# Fitting a minibinder to a nitroreductase

This site on the nitroreductase of *Mycolicibacterium arabiense* posed a mixed chemical problem: a strand edge offering backbone hydrogen bonds lay beside aliphatic and aromatic side chains, with charged groups nearby. A 92-residue minibinder met it mainly with its first helix and second strand. None of these binders was made or assayed; all structures and outcomes were computed.

Target sequence: MKETGAQSKASPAGVDLTVLPDEGWIYAQNQELEKLNCSGTTDSLALTVDGEEKQVIVVTVRGAKTGQPRRIPLMRVEHNGHYAAVASKGGYATPPAWYHNFKANPAVQLQDGMTIGNFMAREIVGEERSLWWGRAVQAFGPYEDYAEKAARQIPVFVLEPAD

Starting binder: MSKLYVMIINLFREISYEELLKIGLEIKDKVPMPILAIDIKTMQIQLLSKKPFTDEDIEKVKKVLKKFDIGNFKVILKDKEGNILKELNISQ

This is the structural model for those sequences.
Amino acid sequence: MKETGAQSKASPAGVDLTVLPDEGWIYAQNQELEKLNCSGTTDSLALTVDGEEKQVIVVTVRGAKTGQPRRIPLMRVEHNGHYAAVASKGGYATPPAWYHNFKANPAVQLQDGMTIGNFMAREIVGEERSLWWGRAVQAFGPYEDYAEKAARQIPVFVLEPAD
Amino acid sequence: MSKLYVMIINLFREISYEELLKIGLEIKDKVPMPILAIDIKTMQIQLLSKKPFTDEDIEKVKKVLKKFDIGNFKVILKDKEGNILKELNISQ
Repeated sequence: MKETGAQSKASPAGVDLTVLPDEGWIYAQNQELEKLNCSGTTDSLALTVDGEEKQVIVVTVRGAKTGQPRRIPLMRVEHNGHYAAVASKGGYATPPAWYHNFKANPAVQLQDGMTIGNFMAREIVGEERSLWWGRAVQAFGPYEDYAEKAARQIPVFVLEPAD
Repeated sequence: MSKLYVMIINLFREISYEELLKIGLEIKDKVPMPILAIDIKTMQIQLLSKKPFTDEDIEKVKKVLKKFDIGNFKVILKDKEGNILKELNISQ
């Protein structure tokens, strides 16, 4: 049995955000999102898996070749103010293009909801990677399927505050 | 009643969740103040808004999707009561 680190919230089980919403569900979601009534926050961009809302962060990194800022939406995988960036590319055999951007330009900006901060990206391996991979799978179960599909170890970065 | 207007975008081609999230972020940049929900199993993007969606908003969505080489999709606009205001099958 997997154990979550948070108390169970009274969210409707089996509610599917991608089905045409009924009146009650839209009202419930609207009430929760009024706190986030701010254009450009990551809390207004949600990903649903089997009716469960998953949170997204946005990382801005400079392109390795162009130096241009690139915004990268990532699954929110957070622990004690540190984040993981999982370079899964949906299970494809090659990493996403932004993998190389993090390697070349590890100083990044990260937006989590209303909060924006500066972070350093560091590719992790071994036991540190295994720990963060477990957190990533807890946050987004499909990462296990992507790992099987890719047939290779998916790169993981930790993003640490840079003040 | 504190209901929302809805734009539903159904993609007919499967793409990765990373690409779908990036599309959502770009749409959010172009269409003012939407609440976005994305489902990777049905390839559906929903925009929710306190204001009605316009034909200009649909044109902004079309431009983003064309940038990502998505040429076939459906757009449904609903009012706050759930009535379909517009339904378009788009091929571009």

Each candidate was made by mutating the incumbent, the best design up to that point.

## The paired strand and its neighbouring helix

The first candidate changed lysine 22 to glutamine and leucine 36 to valine. The helix lysine had grazed target Pro73, while the strand leucine had paired with the backbone of target Ser44 and Ala46 and touched Leu45. Benchmarked against the starting design, the variant ranked far higher for predicted binding and became the incumbent. In a shifted pose, binder Val36 kept those contacts, and Gln22 lay against target Pro73 and hydrogen-bonded to the Arg71 backbone. That bond may have helped, although neither mutation was tried alone.

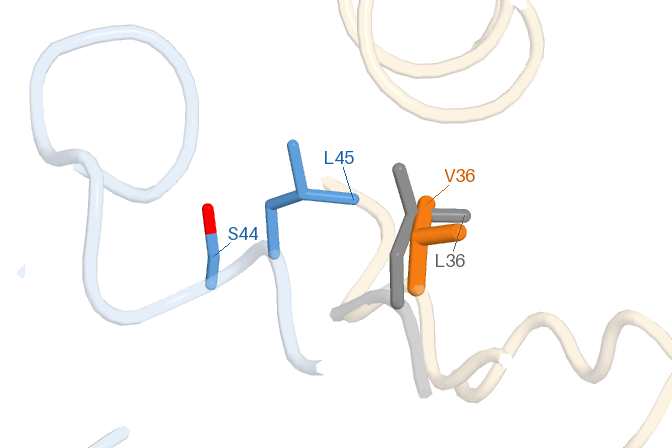
Leucine 36 (gray, old) to valine (orange, new), with target Ser44 and Leu45 in blue. Only one of the repeated predictions is pictured each time, with dashes for its possible hydrogen bonds; a bond that most other predictions lack is treated as absent in the text.

Next came proline 34 to valine and isoleucine 38 to leucine. The loop proline had brushed target Cys38 and Ser44; the isoleucine had touched target Leu47 and paired with Ala46 and Thr48. The candidate looked like a better binder in the model, and both mutations were kept. Binder Val34 only skimmed target Ser44, but Leu38 added contact with target Leu45, and binder Lys50 reached target Leu33. Fuller hydrophobic packing plausibly explained the pair's gain.

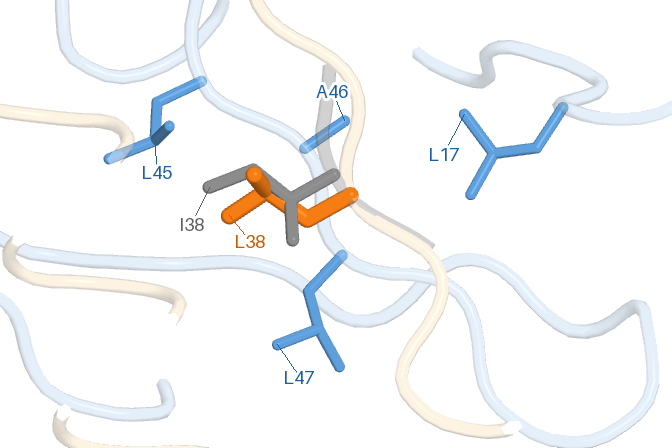
Isoleucine 38 to leucine, with target Leu45, Ala46 and Leu47.

Leucine 38 to arginine then altered the side chain resting on target Leu45 and Leu47. Set against the incumbent, this was a far weaker predicted binder. The arginine hydrogen-bonded to the backbone of target Leu45 and Ala46, but the pose moved and binder Tyr17 lost its bonds to target Ser88 and Tyr143. A charge probably suited this greasy patch poorly.

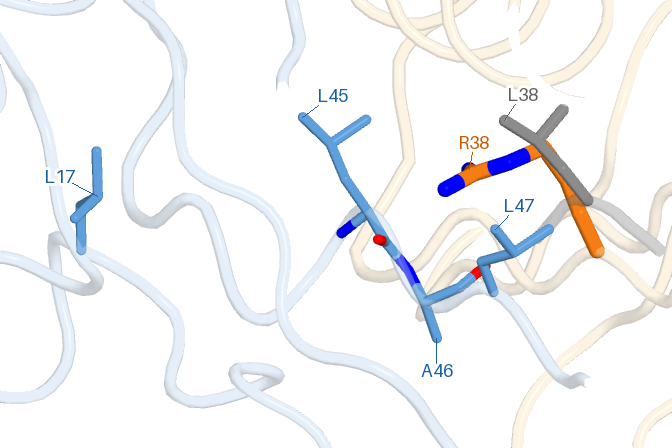
Leucine 38 to arginine, with target Leu45, Ala46 and Leu47.

Leucine 21 to valine was combined with aspartate 39 to glutamine. The helix leucine had nestled among target Leu47, Val56 and Pro73, and the strand aspartate had touched target Leu17. The candidate ranked far lower for predicted binding and could not be placed reliably. Valine may have been too short, but this pair could not separate the two effects.

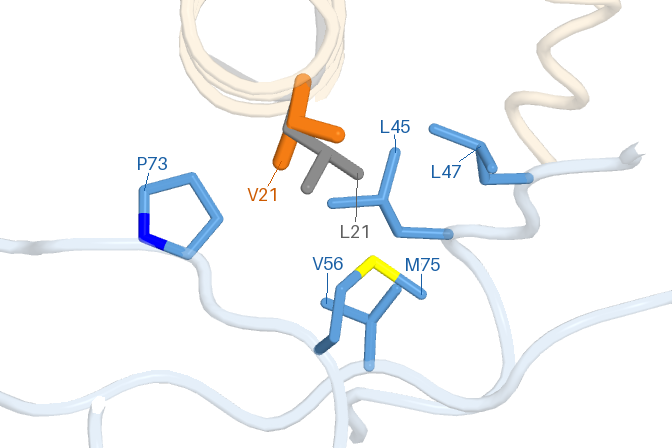
Leucine 21 to valine, overlaid on the earlier pose, with target Leu47, Val56 and Pro73.

Aspartate 39 to serine changed only the strand residue beside target Leu17. It looked like a worse binder in the prediction. The serine touched target Leu20 instead, and the accompanying shift separated binder Ile40 from target Val49, perhaps outweighing a new hydrogen bond from binder Glu18 to target Gly90.

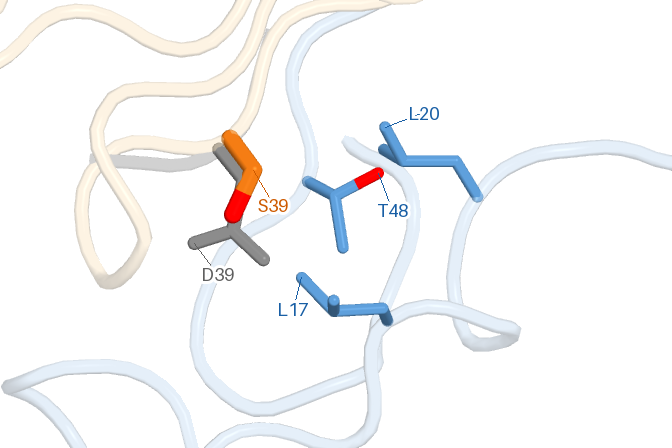
Aspartate 39 to serine, with target Leu17, Leu20 and Thr48.

## The ends of the strand

Isoleucine 40 to glycine removed a loop side chain that had contacted target Leu47, Val49 and Phe140. The variant was predicted to bind more weakly than the incumbent. Glycine preserved the backbone bond to target Thr48 but none of the packing, suggesting that the side chain itself mattered.

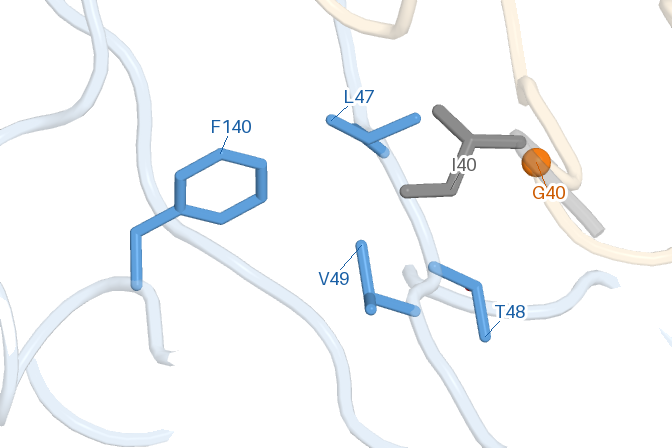
Isoleucine 40 to glycine, with target Leu47, Val49 and Phe140.

At the strand's other end, isoleucine 35 to asparagine replaced a residue lying against target Gln29, Leu33 and Ser44. Its computed binding ranked far below the incumbent's. Asparagine found no lasting partner, and binder Leu38 and Ile40 lost contacts as the pose moved. The isoleucine had probably helped seat the whole strand.

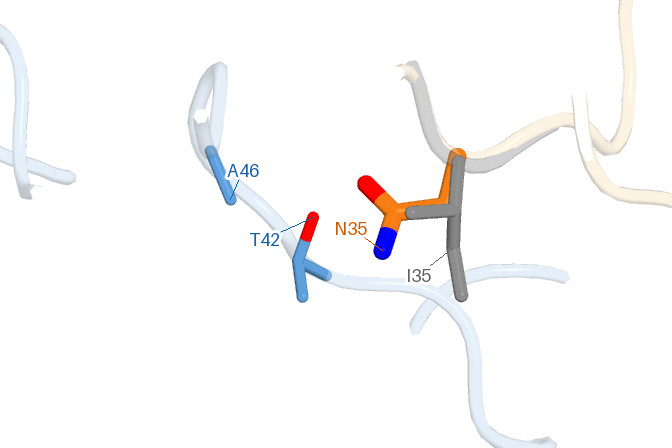
Isoleucine 35 to asparagine, with the old binder overlaid on the new pose beside target Thr42 and Ala46.

Aspartate 29 to phenylalanine accompanied isoleucine 40 to valine. The helix aspartate had formed a salt bridge with target Arg71, while the isoleucine had spanned target Leu47, Val49 and Phe140. As modelled, the candidate looked like a worse binder. Phenylalanine leaned on Arg71 without pairing its charge, and valine reached Leu47 but neither Val49 nor Phe140. Either loss could have been responsible.

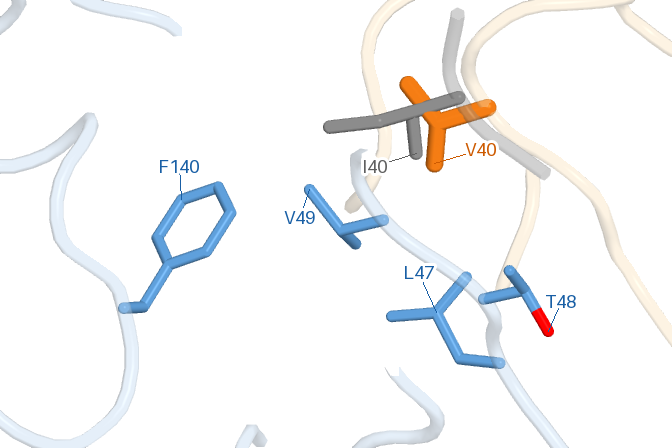
Isoleucine 40 to valine, with target Leu47, Val49 and Phe140.

## The helix face

Leucine 21 to tryptophan enlarged the residue among target Leu47, Val56 and Pro73. Against the incumbent, it was a far weaker predicted binder. No dependable binding geometry emerged, possibly because the indole ring was too bulky for the space.

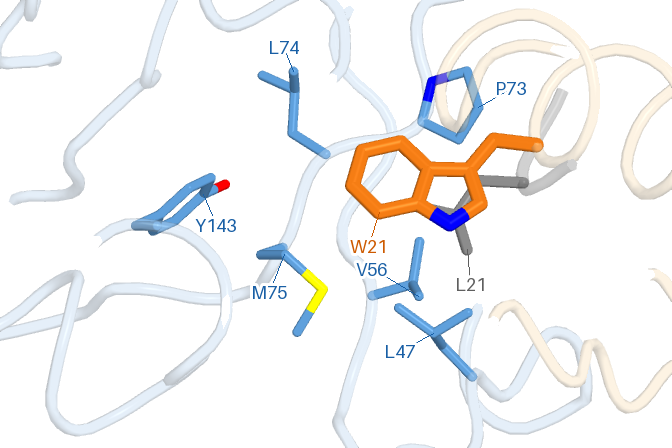
Leucine 21 to tryptophan, with target Leu47, Val56 and Pro73.

Leucine 25 to alanine came with alanine 37 to glycine. The leucine had touched target Leu45, Val58, Arg71 and Pro73; the strand alanine had scarcely met target Ala46. The pair ranked far lower for predicted binding, and its placement was uncertain. Lost hydrophobic bulk and a floppier strand were both plausible causes.

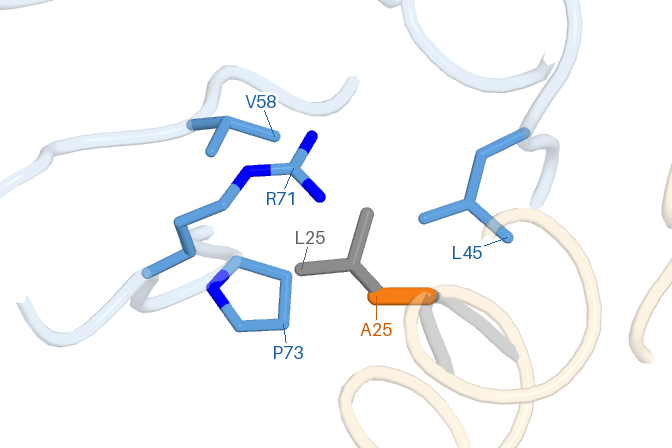
Leucine 25 to alanine, overlaid on the earlier pose, with target Leu45, Val58, Arg71 and Pro73.

Another candidate changed lysine 28 to glutamate and lysine 41 to histidine. The former lysine had hydrogen-bonded to target Ser44 and the Thr41 backbone; the latter, in a loop, had formed a salt bridge with target Asp50. It looked like a far worse binder in the model, with no trustworthy pose. Glutamate cannot donate those bonds and histidine is mostly neutral, so either mutation may have hurt.

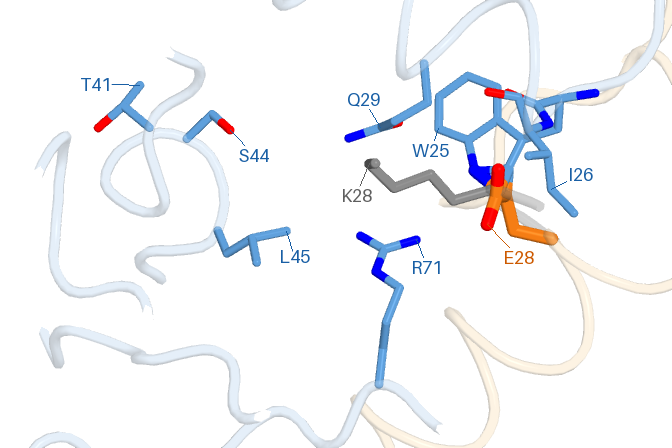
Lysine 28 to glutamate, with target Thr41 and Ser44.

Tyrosine 17 to glutamate was paired with valine 36 to phenylalanine. The tyrosine had sat among target Met75, Gly90, Phe140, Tyr143 and Tyr146, hydrogen-bonding to Ser88 and Tyr143; the valine had touched target Leu45. Predicted binding was far weaker than the incumbent's. Phenylalanine retained the strand contacts, while glutamate bonded to target Tyr146 but lost Met75, Ser88 and Tyr143. A carboxylate probably suited this aromatic pocket poorly, though the bulkier strand residue may also have moved the pose.

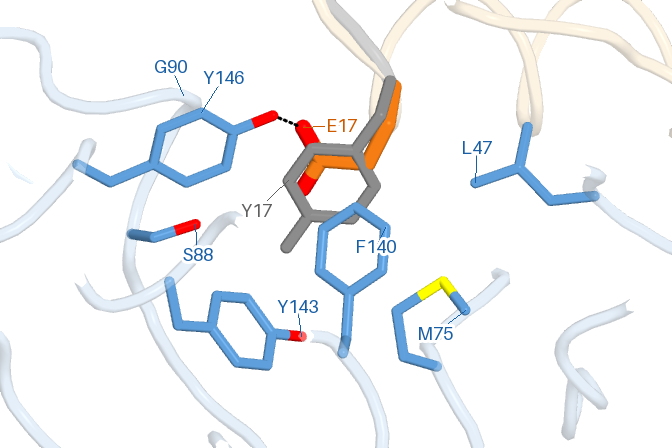
Tyrosine 17 to glutamate, with target Ser88, Phe140, Tyr143 and Tyr146.

Lysine 28 to tyrosine and glutamine 46 to lysine followed. The lysine had bonded to target Thr41 and Ser44, and the third-strand glutamine to the backbone of target Leu17. The candidate ranked far lower for computed binding. Tyrosine moved to target Tyr27 and Ala28, and the new lysine bonded to the backbone of target Val19. Binder Leu21 and Leu38 lost some packing, suggesting that changes at the rim had disturbed the centre.

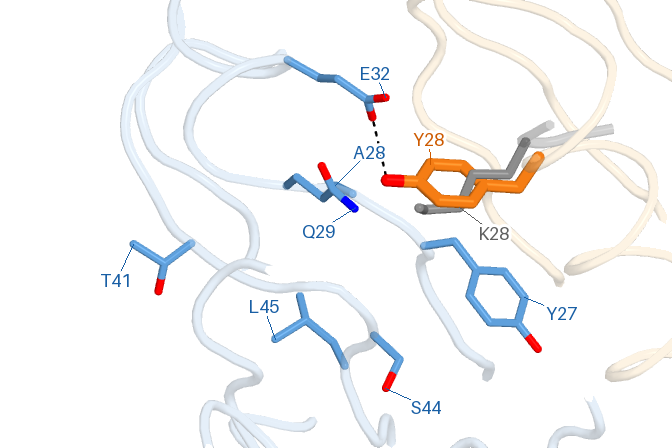
Lysine 28 to tyrosine, with target Tyr27, Ala28, Thr41 and Ser44.

## The periphery and the centre

Asparagine 72 to aspartate altered a fourth-strand residue with no persistent target contact. The variant looked like a better binder in the prediction and became the incumbent. Aspartate also lacked a stable partner, and although binder Tyr17 gained contact with target Leu47, the contacts did not clearly explain the gain.

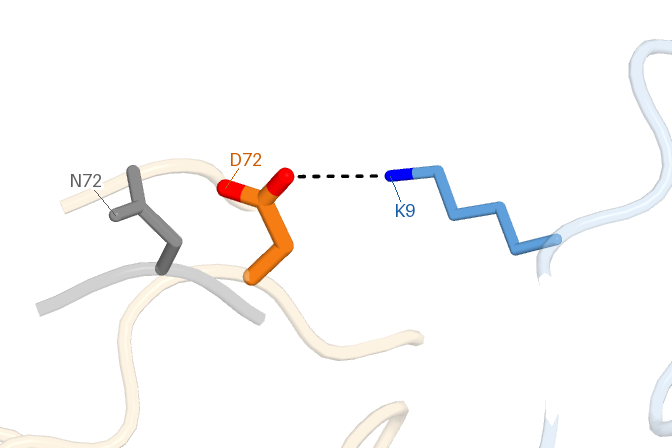
Asparagine 72 to aspartate, with target Lys9.

Leucine 11 to arginine and phenylalanine 12 to leucine changed a loop where the leucine had grazed target Leu17 and the phenylalanine had rested on it. Set against the new incumbent, this was a weaker predicted binder. Neither replacement held on to the target, so losing a small hydrophobic contact may have been the cost.

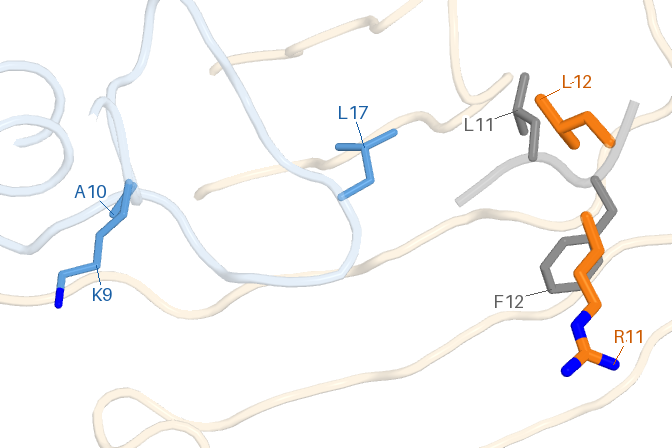
Leucine 11 to arginine and phenylalanine 12 to leucine, with target Lys9, Ala10 and Leu17.

Leucine 21 to tyrosine was joined by methionine 33 to phenylalanine. The leucine had contacted target Leu47, Val56 and Pro73, whereas the loop methionine had only brushed target Leu36. The pair ranked far lower for predicted binding and yielded no reliable complex. As with tryptophan, a ring at binder position 21 may have been too large, though the loop mutation could have contributed.

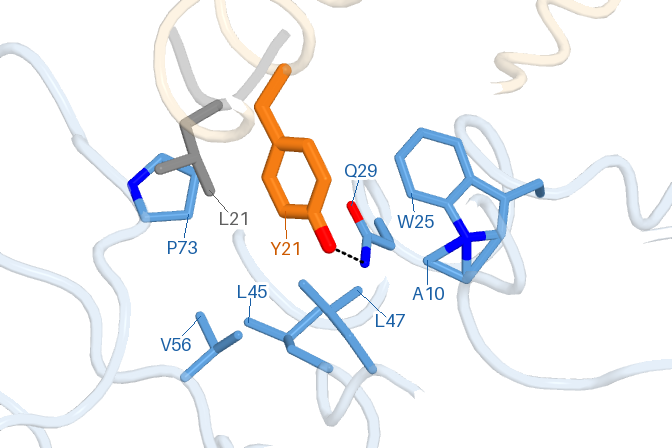
Leucine 21 to tyrosine, with target Leu47, Val56 and Pro73.

Aspartate 39 to glutamine was then tried alone, at a position that now lay against target Trp25. It looked like a worse binder in the model. Glutamine kept that contact, but the pose shifted, and packing was lost between binder Lys41 and target Asp50 and between binder Met1 and target Asn30. Since serine had also fared worse, the aspartate's charge may have mattered.

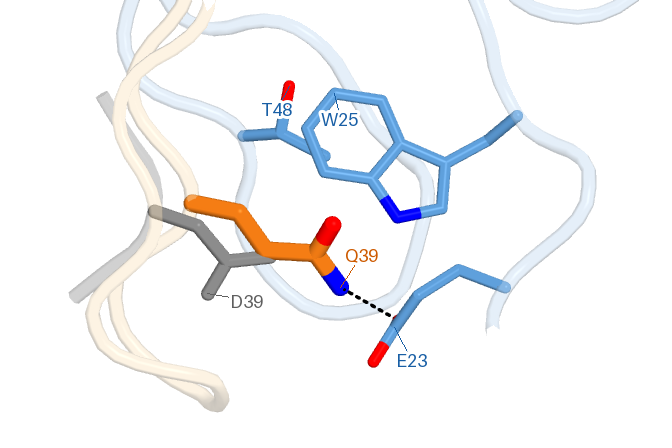
Aspartate 39 to glutamine, with target Glu23, Trp25 and Thr48.

## The whole interface

The best design carried lysine 22 to glutamine, proline 34 to valine, leucine 36 to valine, isoleucine 38 to leucine and asparagine 72 to aspartate. It ranked far above the start for predicted binding, with a confidently modelled interface.

Final binder: MSKLYVMIINLFREISYEELLQIGLEIKDKVPMVIVALDIKTMQIQLLSKKPFTDEDIEKVKKVLKKFDIGDFKVILKDKEGNILKELNISQ

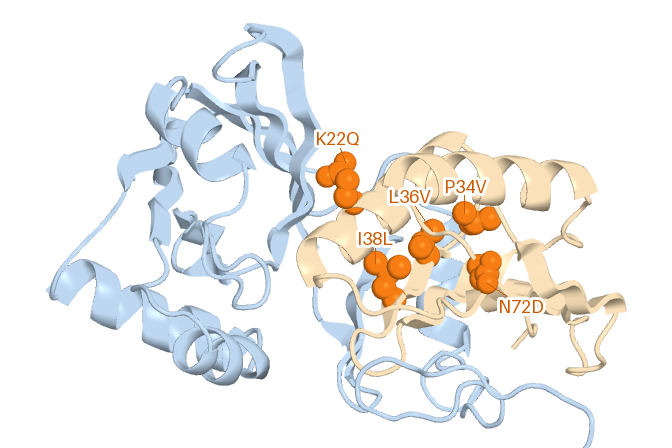
The final complex, with the target pale blue, the binder pale orange and the mutated side chains as orange spheres.

The predictions favored a binder strand paired with target Ser44, Ala46 and Thr48, with substantial aliphatic side chains at binder positions 35, 38 and 40. On the binder's helix, they favored Leu21 and Leu25 against the hydrophobic patch and Tyr17 in the aromatic pocket. Around this centre, the preferred design matched binder Gln22 and Asp29 to target Arg71, Lys28 to target Thr41 and Ser44, and Lys41 to target Asp50. Support for those polar residues, Tyr17 and Leu25 came only from paired mutations, whereas single mutations supported aspartate at binder positions 39 and 72. The predictions argued against large rings at binder position 21, polar or charged replacements at 35 and 38, and shortening the side chain at 40.